# Substitutions in an antibody Fv against a Cupriavidus DUF4031 protein

Target, a DUF4031 domain-containing protein from Cupriavidus sp. USMAA2-4: MAIYVDDECIPWRGKQWCHLVADSLTELHEFARRLGLRRTWFQERSVYPHYDVTVSVRDKALTLGASMGDRSTIITCAKQLKAELYAERIAVPQS

Starting Fv: VH: QVQLKESGPGLVAPSQSLSITCTVSGFSLTDYDVNWVRQPPGKGLEWLGMIEYNGDTSYNSALKSRLSISKDNSKSQVFLKMNSLHTDDTARYYCARDDRYAMGYWGQGTTLTVSS VL: DIQMTQSPASLSASVGETVTITCRASGNIYEFLAWYQQKQGKSPQLLVYYGSSLADGVPSRFSGSGSGTQYSLKINSLQPEDFGSYYCQHLSHDTTTFGGGTKLEIK

In silico complex, binder last:
Amino acid sequence: MAIYVDDECIPWRGKQWCHLVADSLTELHEFARRLGLRRTWFQERSVYPHYDVTVSVRDKALTLGASMGDRSTIITCAKQLKAELYAERIAVPQS
Amino acid sequence: QVQLKESGPGLVAPSQSLSITCTVSGFSLTDYDVNWVRQPPGKGLEWLGMIEYNGDTSYNSALKSRLSISKDNSKSQVFLKMNSLHTDDTARYYCARDDRYAMGYWGQGTTLTVSS
Amino acid sequence: DIQMTQSPASLSASVGETVTITCRASGNIYEFLAWYQQKQGKSPQLLVYYGSSLADGVPSRFSGSGSGTQYSLKINSLQPEDFGSYYCQHLSHDTTTFGGGTKLEIK
Repeated sequence: MAIYVDDECIPWRGKQWCHLVADSLTELHEFARRLGLRRTWFQERSVYPHYDVTVSVRDKALTLGASMGDRSTIITCAKQLKAELYAERIAVPQS
Repeated sequence: QVQLKESGPGLVAPSQSLSITCTVSGFSLTDYDVNWVRQPPGKGLEWLGMIEYNGDTSYNSALKSRLSISKDNSKSQVFLKMNSLHTDDTARYYCARDDRYAMGYWGQGTTLTVSS
Repeated sequence: DIQMTQSPASLSASVGETVTITCRASGNIYEFLAWYQQKQGKSPQLLVYYGSSLADGVPSRFSGSGSGTQYSLKINSLQPEDFGSYYCQHLSHDTTTFGGGTKLEIK
């Protein structure tokens, strides 16, 4: 249903990163592509699956219809994405 | 250890076709996108195209009509084909792995000379 | 179709100086920009990705900055091994465009 971005910054390699998540993988990947992100930049194996974005990409996402999400919203979406990733793996085995 | 290595014919006559193979190791082609880039002698880098993890391709619009990129995931090989070669196609040809927000790993490149 | 204009095309500087190389994009690229160093006869090597993040092993005298359409690579305290060519690159979901390059010569 919805796309969320946060303002929670995680320092990594000299930059502050925000998270992009969604209610489903399909919505997330379609939206990320509109932002200019490549599918292989998705943090699939993270504890909380997401795309990393900068503040300017977050601002673009908000303009394109994403909502600001608080920590609990981001975590809830990420857990749902993780469950969906597991279901994909057992339905279509891949190496 | 991530490696990419290009191999090609070296010398080709004009109007013929180029076929270059990029052999990769240390990663799976189902997990990463691979790009082709060329560099004419003494000149800058020119992106040719890419093949995505899922097999989708994208090309430099100026060269699109002459280019074809394909891969064989099981052989860890990516293929570049370019038709209707001109002397202007003389360059060093590289494959490079798309590595989160950049091309982090490059092959050493292989030189193509297009000459009569 | 985003075009990248890199300047200067060549630059001479002395060891110890600070130099700045710039790239201008034809439209907002949202920091999807990388910088590469290429020494003569070698493959390009990644210096900076996503506008300002240093790649592993790159000395801290290198820094990237910028937003929107304007981006810069700064090299503080230039060293002899910094001689070579530098390229900016914009990446989007389905395209890549390199700048024209900057040849950095040590006086």

The site was rich in basic residues, including Arg13, Lys15, Arg33, Arg38 and Lys60, and also presented Trp17, Trp41 and Asp52. Binder residues carry H: (heavy) or L: (light) and are numbered sequentially along each chain; unprefixed residues are the target's. All structures and binding outcomes were computed, and none was measured. Each step was compared with its parent, the best design up to then.

## 1. H:Tyr32 to Gln

H:Tyr32, in CDR-H1, only grazed Thr40. Our model suggested that glutamine did not affect recognition of the target, and the parent stayed. The contact remained marginal, so the ring probably contributed little.

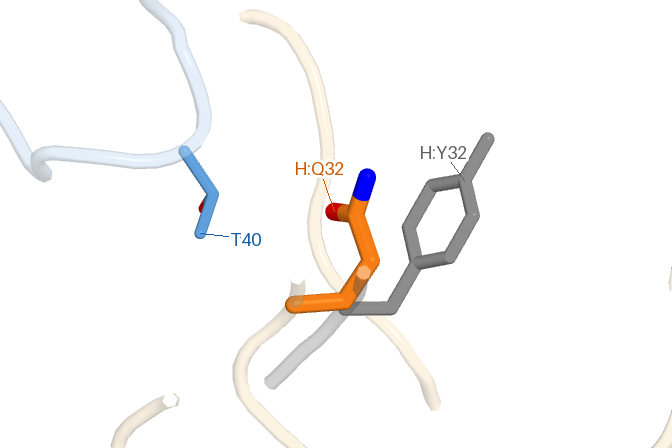
H:Tyr32 to Gln beside Thr40, with the old side chain gray, the new one orange and target residues blue. Each close-up shows one of several predicted models, with close polar atoms joined by dashes; the discussion ignores those that don't recur across predictions.

## 2. H:Tyr53 to Glu

H:Tyr53, in CDR-H2, lay against Arg39 and Thr40. With glutamate, the binder was expected to bind about as tightly, and the parent was kept. Glutamate touched Thr40 but formed no salt bridge with Arg39, and two light-chain contacts lapsed. The ring appeared dispensable.

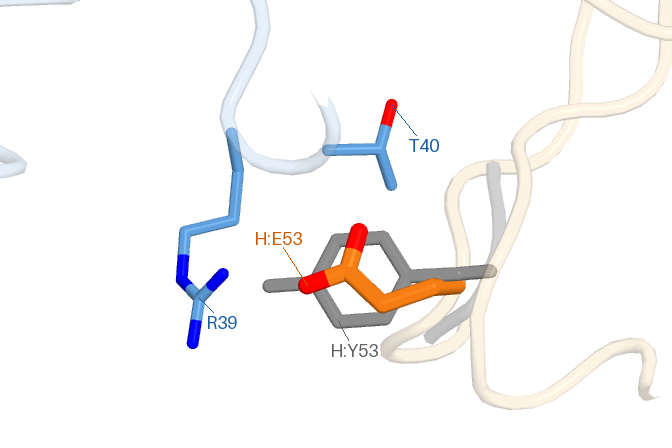
H:Tyr53 to Glu with Arg39 and Thr40.

## 3. L:Tyr50 to Arg and L:Ser53 to Met

In CDR-L2, L:Tyr50 packed against Trp17, Thr54 and Val57 and made hydrogen bonds to Lys15 through its own backbone and to the Thr54 backbone. L:Ser53 bonded to the Arg13 backbone. No effect on affinity was expected from the pair, and it was dropped.

The binder adopted a different pose, with L:Arg50 at Gln43 and salt-bridged to Asp52, and L:Met53 against Gln43, Glu44 and Arg45. The tie therefore said little about either residue in the original pose.

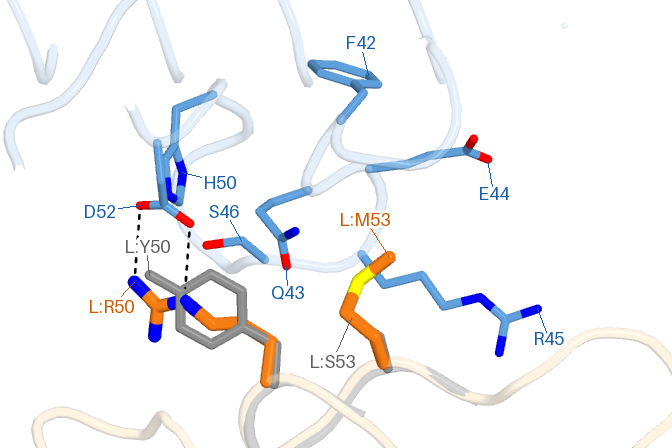
L:Tyr50 to Arg and L:Ser53 to Met near Gln43, Glu44, Arg45 and Asp52, with the old binder laid onto the new pose.

## 4. H:Tyr53 to Phe

This substitution removed the hydroxyl from the ring resting on Arg39 and Thr40. With phenylalanine in place, the binder was predicted to match the parent, which was retained. Both contacts survived, suggesting that the hydroxyl was unnecessary.

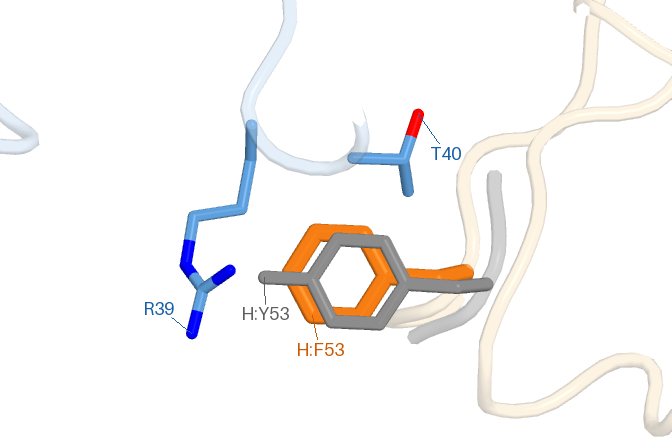
H:Tyr53 to Phe with Arg39 and Thr40.

## 5. H:Tyr101 to Leu and L:Tyr50 to Leu

H:Tyr101, in CDR-H3, packed against Trp17 and Trp41 and hydrogen-bonded to the Asp52 backbone. L:Tyr50 also touched Trp17. Our model suggested that the two leucines severely hindered recognition, and they were discarded. No reliable pose emerged. Removing two rings around Trp17 may have cost too much packing, though this step could not apportion the loss.

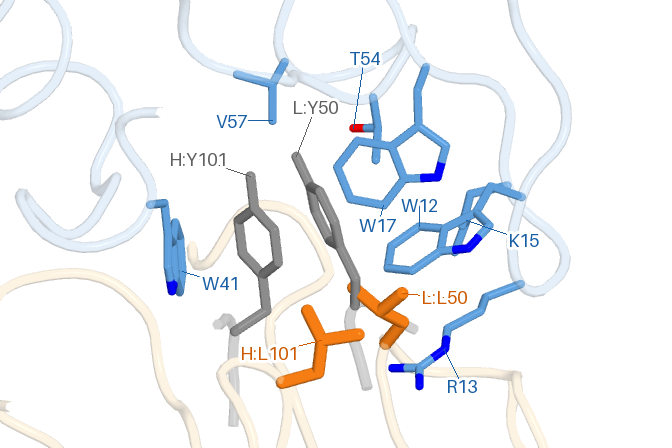
H:Tyr101 to Leu and L:Tyr50 to Leu near Trp17, Trp41, Thr54 and Val57.

## 6. H:Thr30 to His

H:Thr30, in CDR-H1, had no consistent target contact. With histidine, the binder was expected to bind about as tightly, leaving the parent unchanged. Histidine only brushed Ser95 at the target's C-terminus, probably too peripheral to matter.

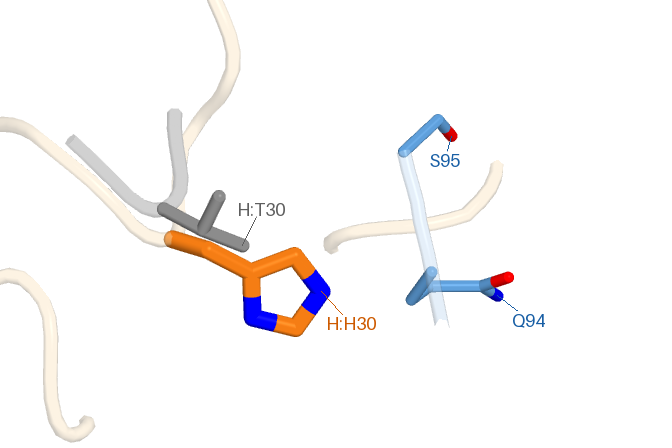
H:Thr30 to His near Gln94 and Ser95.

## 7. L:Tyr30 to Phe and L:Tyr50 to Leu

L:Tyr30, in CDR-L1, rested on Ser56 and Lys60, while L:Tyr50 spanned Lys15, Trp17, Thr54 and Val57. The predicted effect on affinity was beneficial, and this design became the parent.

L:Phe30 kept Lys60, and L:Leu50 kept Trp17 and the backbone bond to Lys15. Their other contacts lapsed, as did the L:Glu31 bond to Ser56, so the contacts did not explain the gain. Since L:Leu50 was tolerated here, H:Tyr101 to Leu became the likelier culprit in step 5.

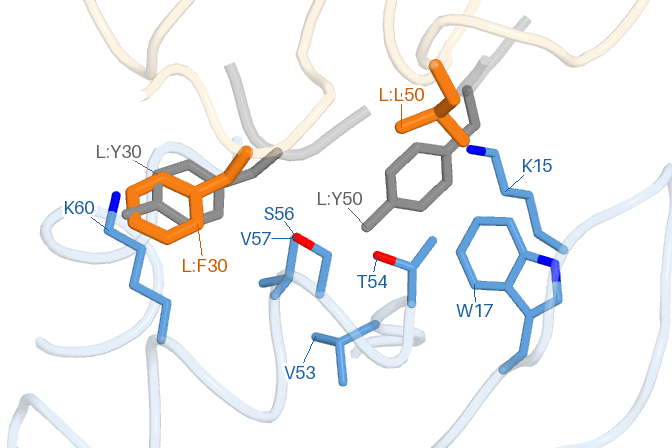
L:Tyr30 to Phe and L:Tyr50 to Leu near Lys15, Trp17, Ser56 and Lys60.

## 8. H:Asp33 to Phe and H:Asp98 to Ser

H:Asp33, in CDR-H1, lightly touched Arg38 and Thr40. H:Asp98, in CDR-H3, packed and salt-bridged with Arg38 and hydrogen-bonded to Trp41. With both substitutions in place, the binder was predicted to fall far below the parent, which stayed. The model could not place it with confidence. Losing two acids near Arg38 was a plausible cause, as was crowding by phenylalanine.

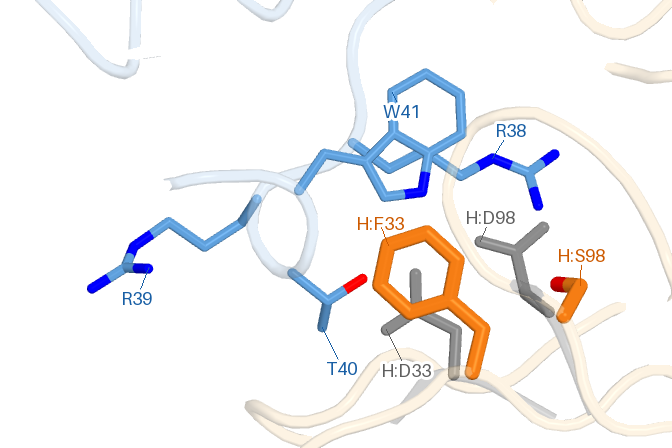
H:Asp33 to Phe and H:Asp98 to Ser near Arg38, Thr40 and Trp41, with the variant laid onto the earlier design's pose.

## 9. H:Asp98 to Glu

This substitution lengthened the acid facing Arg38 and Trp41 by one methylene. Our model suggested that it greatly enhanced recognition, and it was carried forward.

Glutamate made the same contacts. H:Asp33 gained packing and a hydrogen bond with Thr40, while H:Tyr101 lost its bond to the Asp52 backbone. The longer reach may have given the salt bridge better geometry and let neighbouring loops settle.

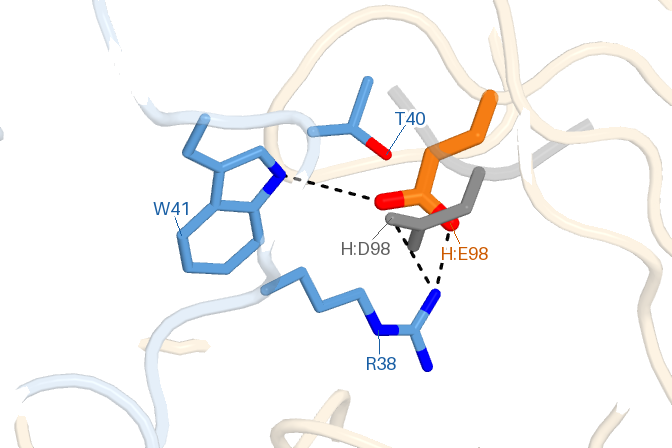
H:Asp98 to Glu with Arg38, Thr40 and Trp41.

## 10. H:Glu98 to Asp and L:Leu91 to Val

H:Glu98 engaged Arg38 and Trp41, and L:Leu91, in CDR-L3, also packed against Arg38. With both shortened, the binder was expected to bind far less tightly, and the parent stood.

Aspartate kept the salt bridge but lost the Trp41 bond, while valine touched Arg38 and Trp41. Undoing step 9 could account for the decline, although valine's share was not isolated.

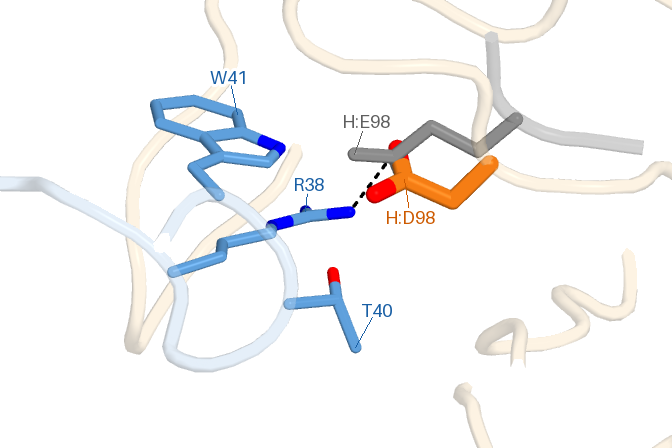
H:Glu98 to Asp with Arg38, Thr40 and Trp41.

## 11. L:Ser53 to Glu

L:Ser53 hydrogen-bonded to the Arg13 backbone. The predicted effect of glutamate on affinity was detrimental, and it was not kept. It lay against Arg13 without forming a salt bridge, and L:Asp56 lost its own bridge to that arginine. A second acid may have disturbed an existing pair without replacing it.

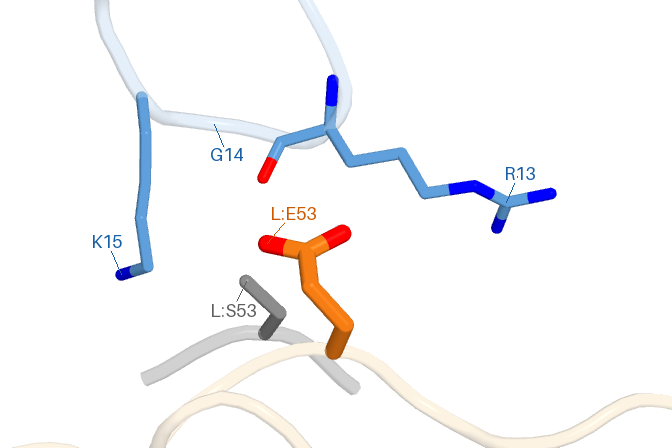
L:Ser53 to Glu near Arg13, Gly14 and Lys15.

## 12. H:Glu98 to Thr and L:Leu91 to Glu

Both original residues packed against Arg38, with H:Glu98 supplying the charge and a bond to Trp41. With the pair in place, the binder was predicted to underperform the parent by a wide margin, and the parent remained.

Threonine scarcely reached Arg38. L:Glu91 formed a salt bridge with it, but the L:Thr95 backbone bond to Arg38 disappeared. An acid arriving from another direction apparently could not stand in for H:Glu98.

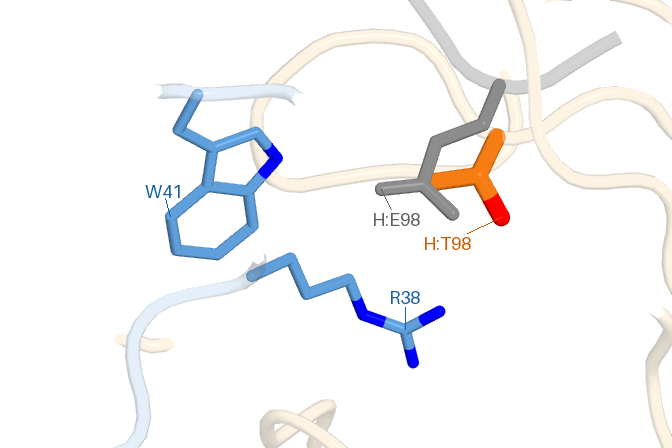
H:Glu98 to Thr with Arg38 and Trp41.

## 13. L:Leu50 to Tyr and L:Ser53 to Asn

L:Leu50 contacted Trp17 and Lys15, and L:Ser53 bonded to the Arg13 backbone. Our model suggested that these substitutions strongly hindered recognition, so neither was kept.

Tyrosine regained Thr54, and L:Glu31 bonded to Ser56 again. Asparagine only skimmed Trp12, Arg13, Lys15 and Trp17, and L:Tyr49 lost its hydrogen bond to Arg13. A poorer fit around Arg13 may have mattered, but neither substitution was tested alone.

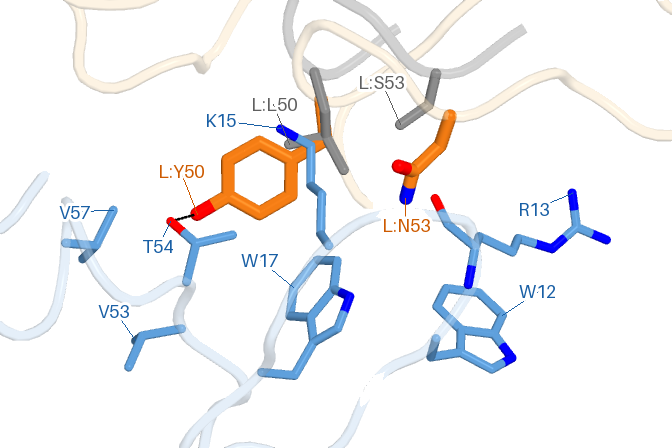
L:Leu50 to Tyr and L:Ser53 to Asn near Arg13, Lys15, Trp17 and Thr54.

## 14. L:Tyr49 to Leu

L:Tyr49, a framework residue bordering CDR-L2, hydrogen-bonded to Arg13. With leucine, the binder was expected to bind more tightly, and it became the parent.

Leucine packed against Arg13. New packing also joined H:Tyr101 to Trp12, L:Phe30 to Val57 and L:Glu31 to Lys15, while L:Ser52 and L:Ser53 lost their hydrogen bonds. The smaller side chain perhaps allowed closer seating, outweighing those polar contacts.

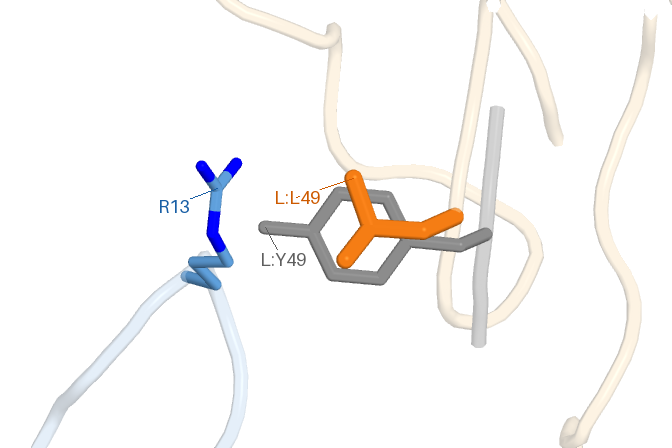
L:Tyr49 to Leu with Arg13.

## 15. H:Asp33 to Ser and L:Ser92 to Tyr

H:Asp33 packed and hydrogen-bonded with Thr40, and L:Ser92, in CDR-L3, bonded to Arg38 through its backbone. The predicted effect on affinity was beneficial, and both were carried forward.

L:Tyr92 covered Leu35 and Gly36 and hydrogen-bonded to Lys60 and the Leu35 backbone. H:Ser33 hardly touched Thr40, which H:Glu98 now contacted. Around Arg38, L:Leu91 and L:Thr95 lost contact while L:His93 gained a backbone bond. The tyrosine's added surface was a plausible source of the gain, though the pair was never separated.

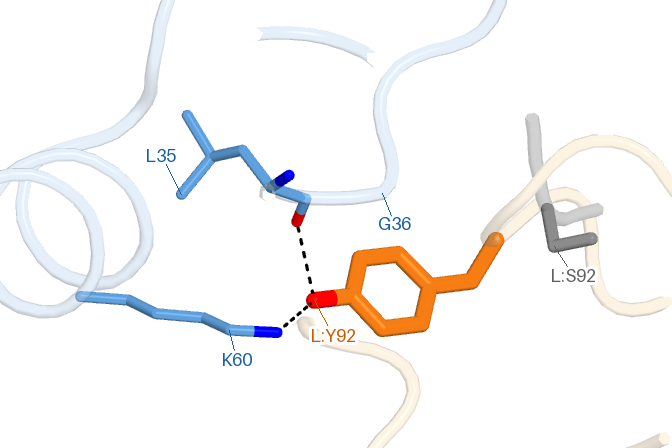
L:Ser92 to Tyr with Leu35, Gly36 and Lys60.

## The best design

Step 15 gave the best design, with a confidently modelled interface and far stronger predicted binding than the start. It carried H:Ser33, H:Glu98, L:Phe30, L:Leu49, L:Leu50 and L:Tyr92.

Final Fv: VH: QVQLKESGPGLVAPSQSLSITCTVSGFSLTDYSVNWVRQPPGKGLEWLGMIEYNGDTSYNSALKSRLSISKDNSKSQVFLKMNSLHTDDTARYYCAREDRYAMGYWGQGTTLTVSS VL: DIQMTQSPASLSASVGETVTITCRASGNIFEFLAWYQQKQGKSPQLLVLLGSSLADGVPSRFSGSGSGTQYSLKINSLQPEDFGSYYCQHLYHDTTTFGGGTKLEIK

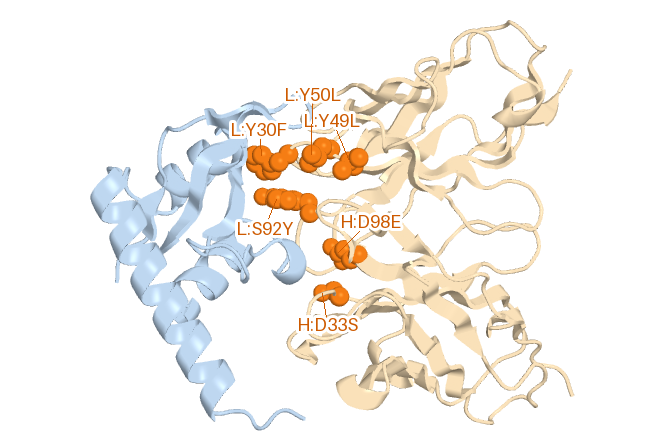
The whole final complex, with the target pale blue, the binder pale orange and side chains that differ from the start as orange spheres.

## What the target wants

Above all, the predictions favored glutamate at H:98, reaching Arg38, with CDR-L3 backbone bonds holding the same arginine. They also favored keeping H:Tyr101 against Trp12, Trp17 and Trp41, although it was only changed as part of a pair. H:Arg100 with Asp52 and L:Glu31 with Lys15 were salt bridges in both the starting and final models, but were never varied.

On the light chain, the predictions favored leucine at L:49 against Arg13, with serine left at L:53 and L:Asp56 supplying the charge. L:Phe30 near Lys60, L:Leu50 on Trp17 and L:Tyr92 over Leu35 and Gly36 were each favored within a paired substitution. H:30, H:32 and H:53 tolerated the changes tried without predicted gain.

The predictions argued against shortening or neutralizing H:Glu98, moving its charge to L:91, or enlarging L:53 to glutamate or asparagine, though most of those changes came in pairs. Despite the basic site, simply adding acids brought no predicted benefit; their reach and placement seemed to matter more.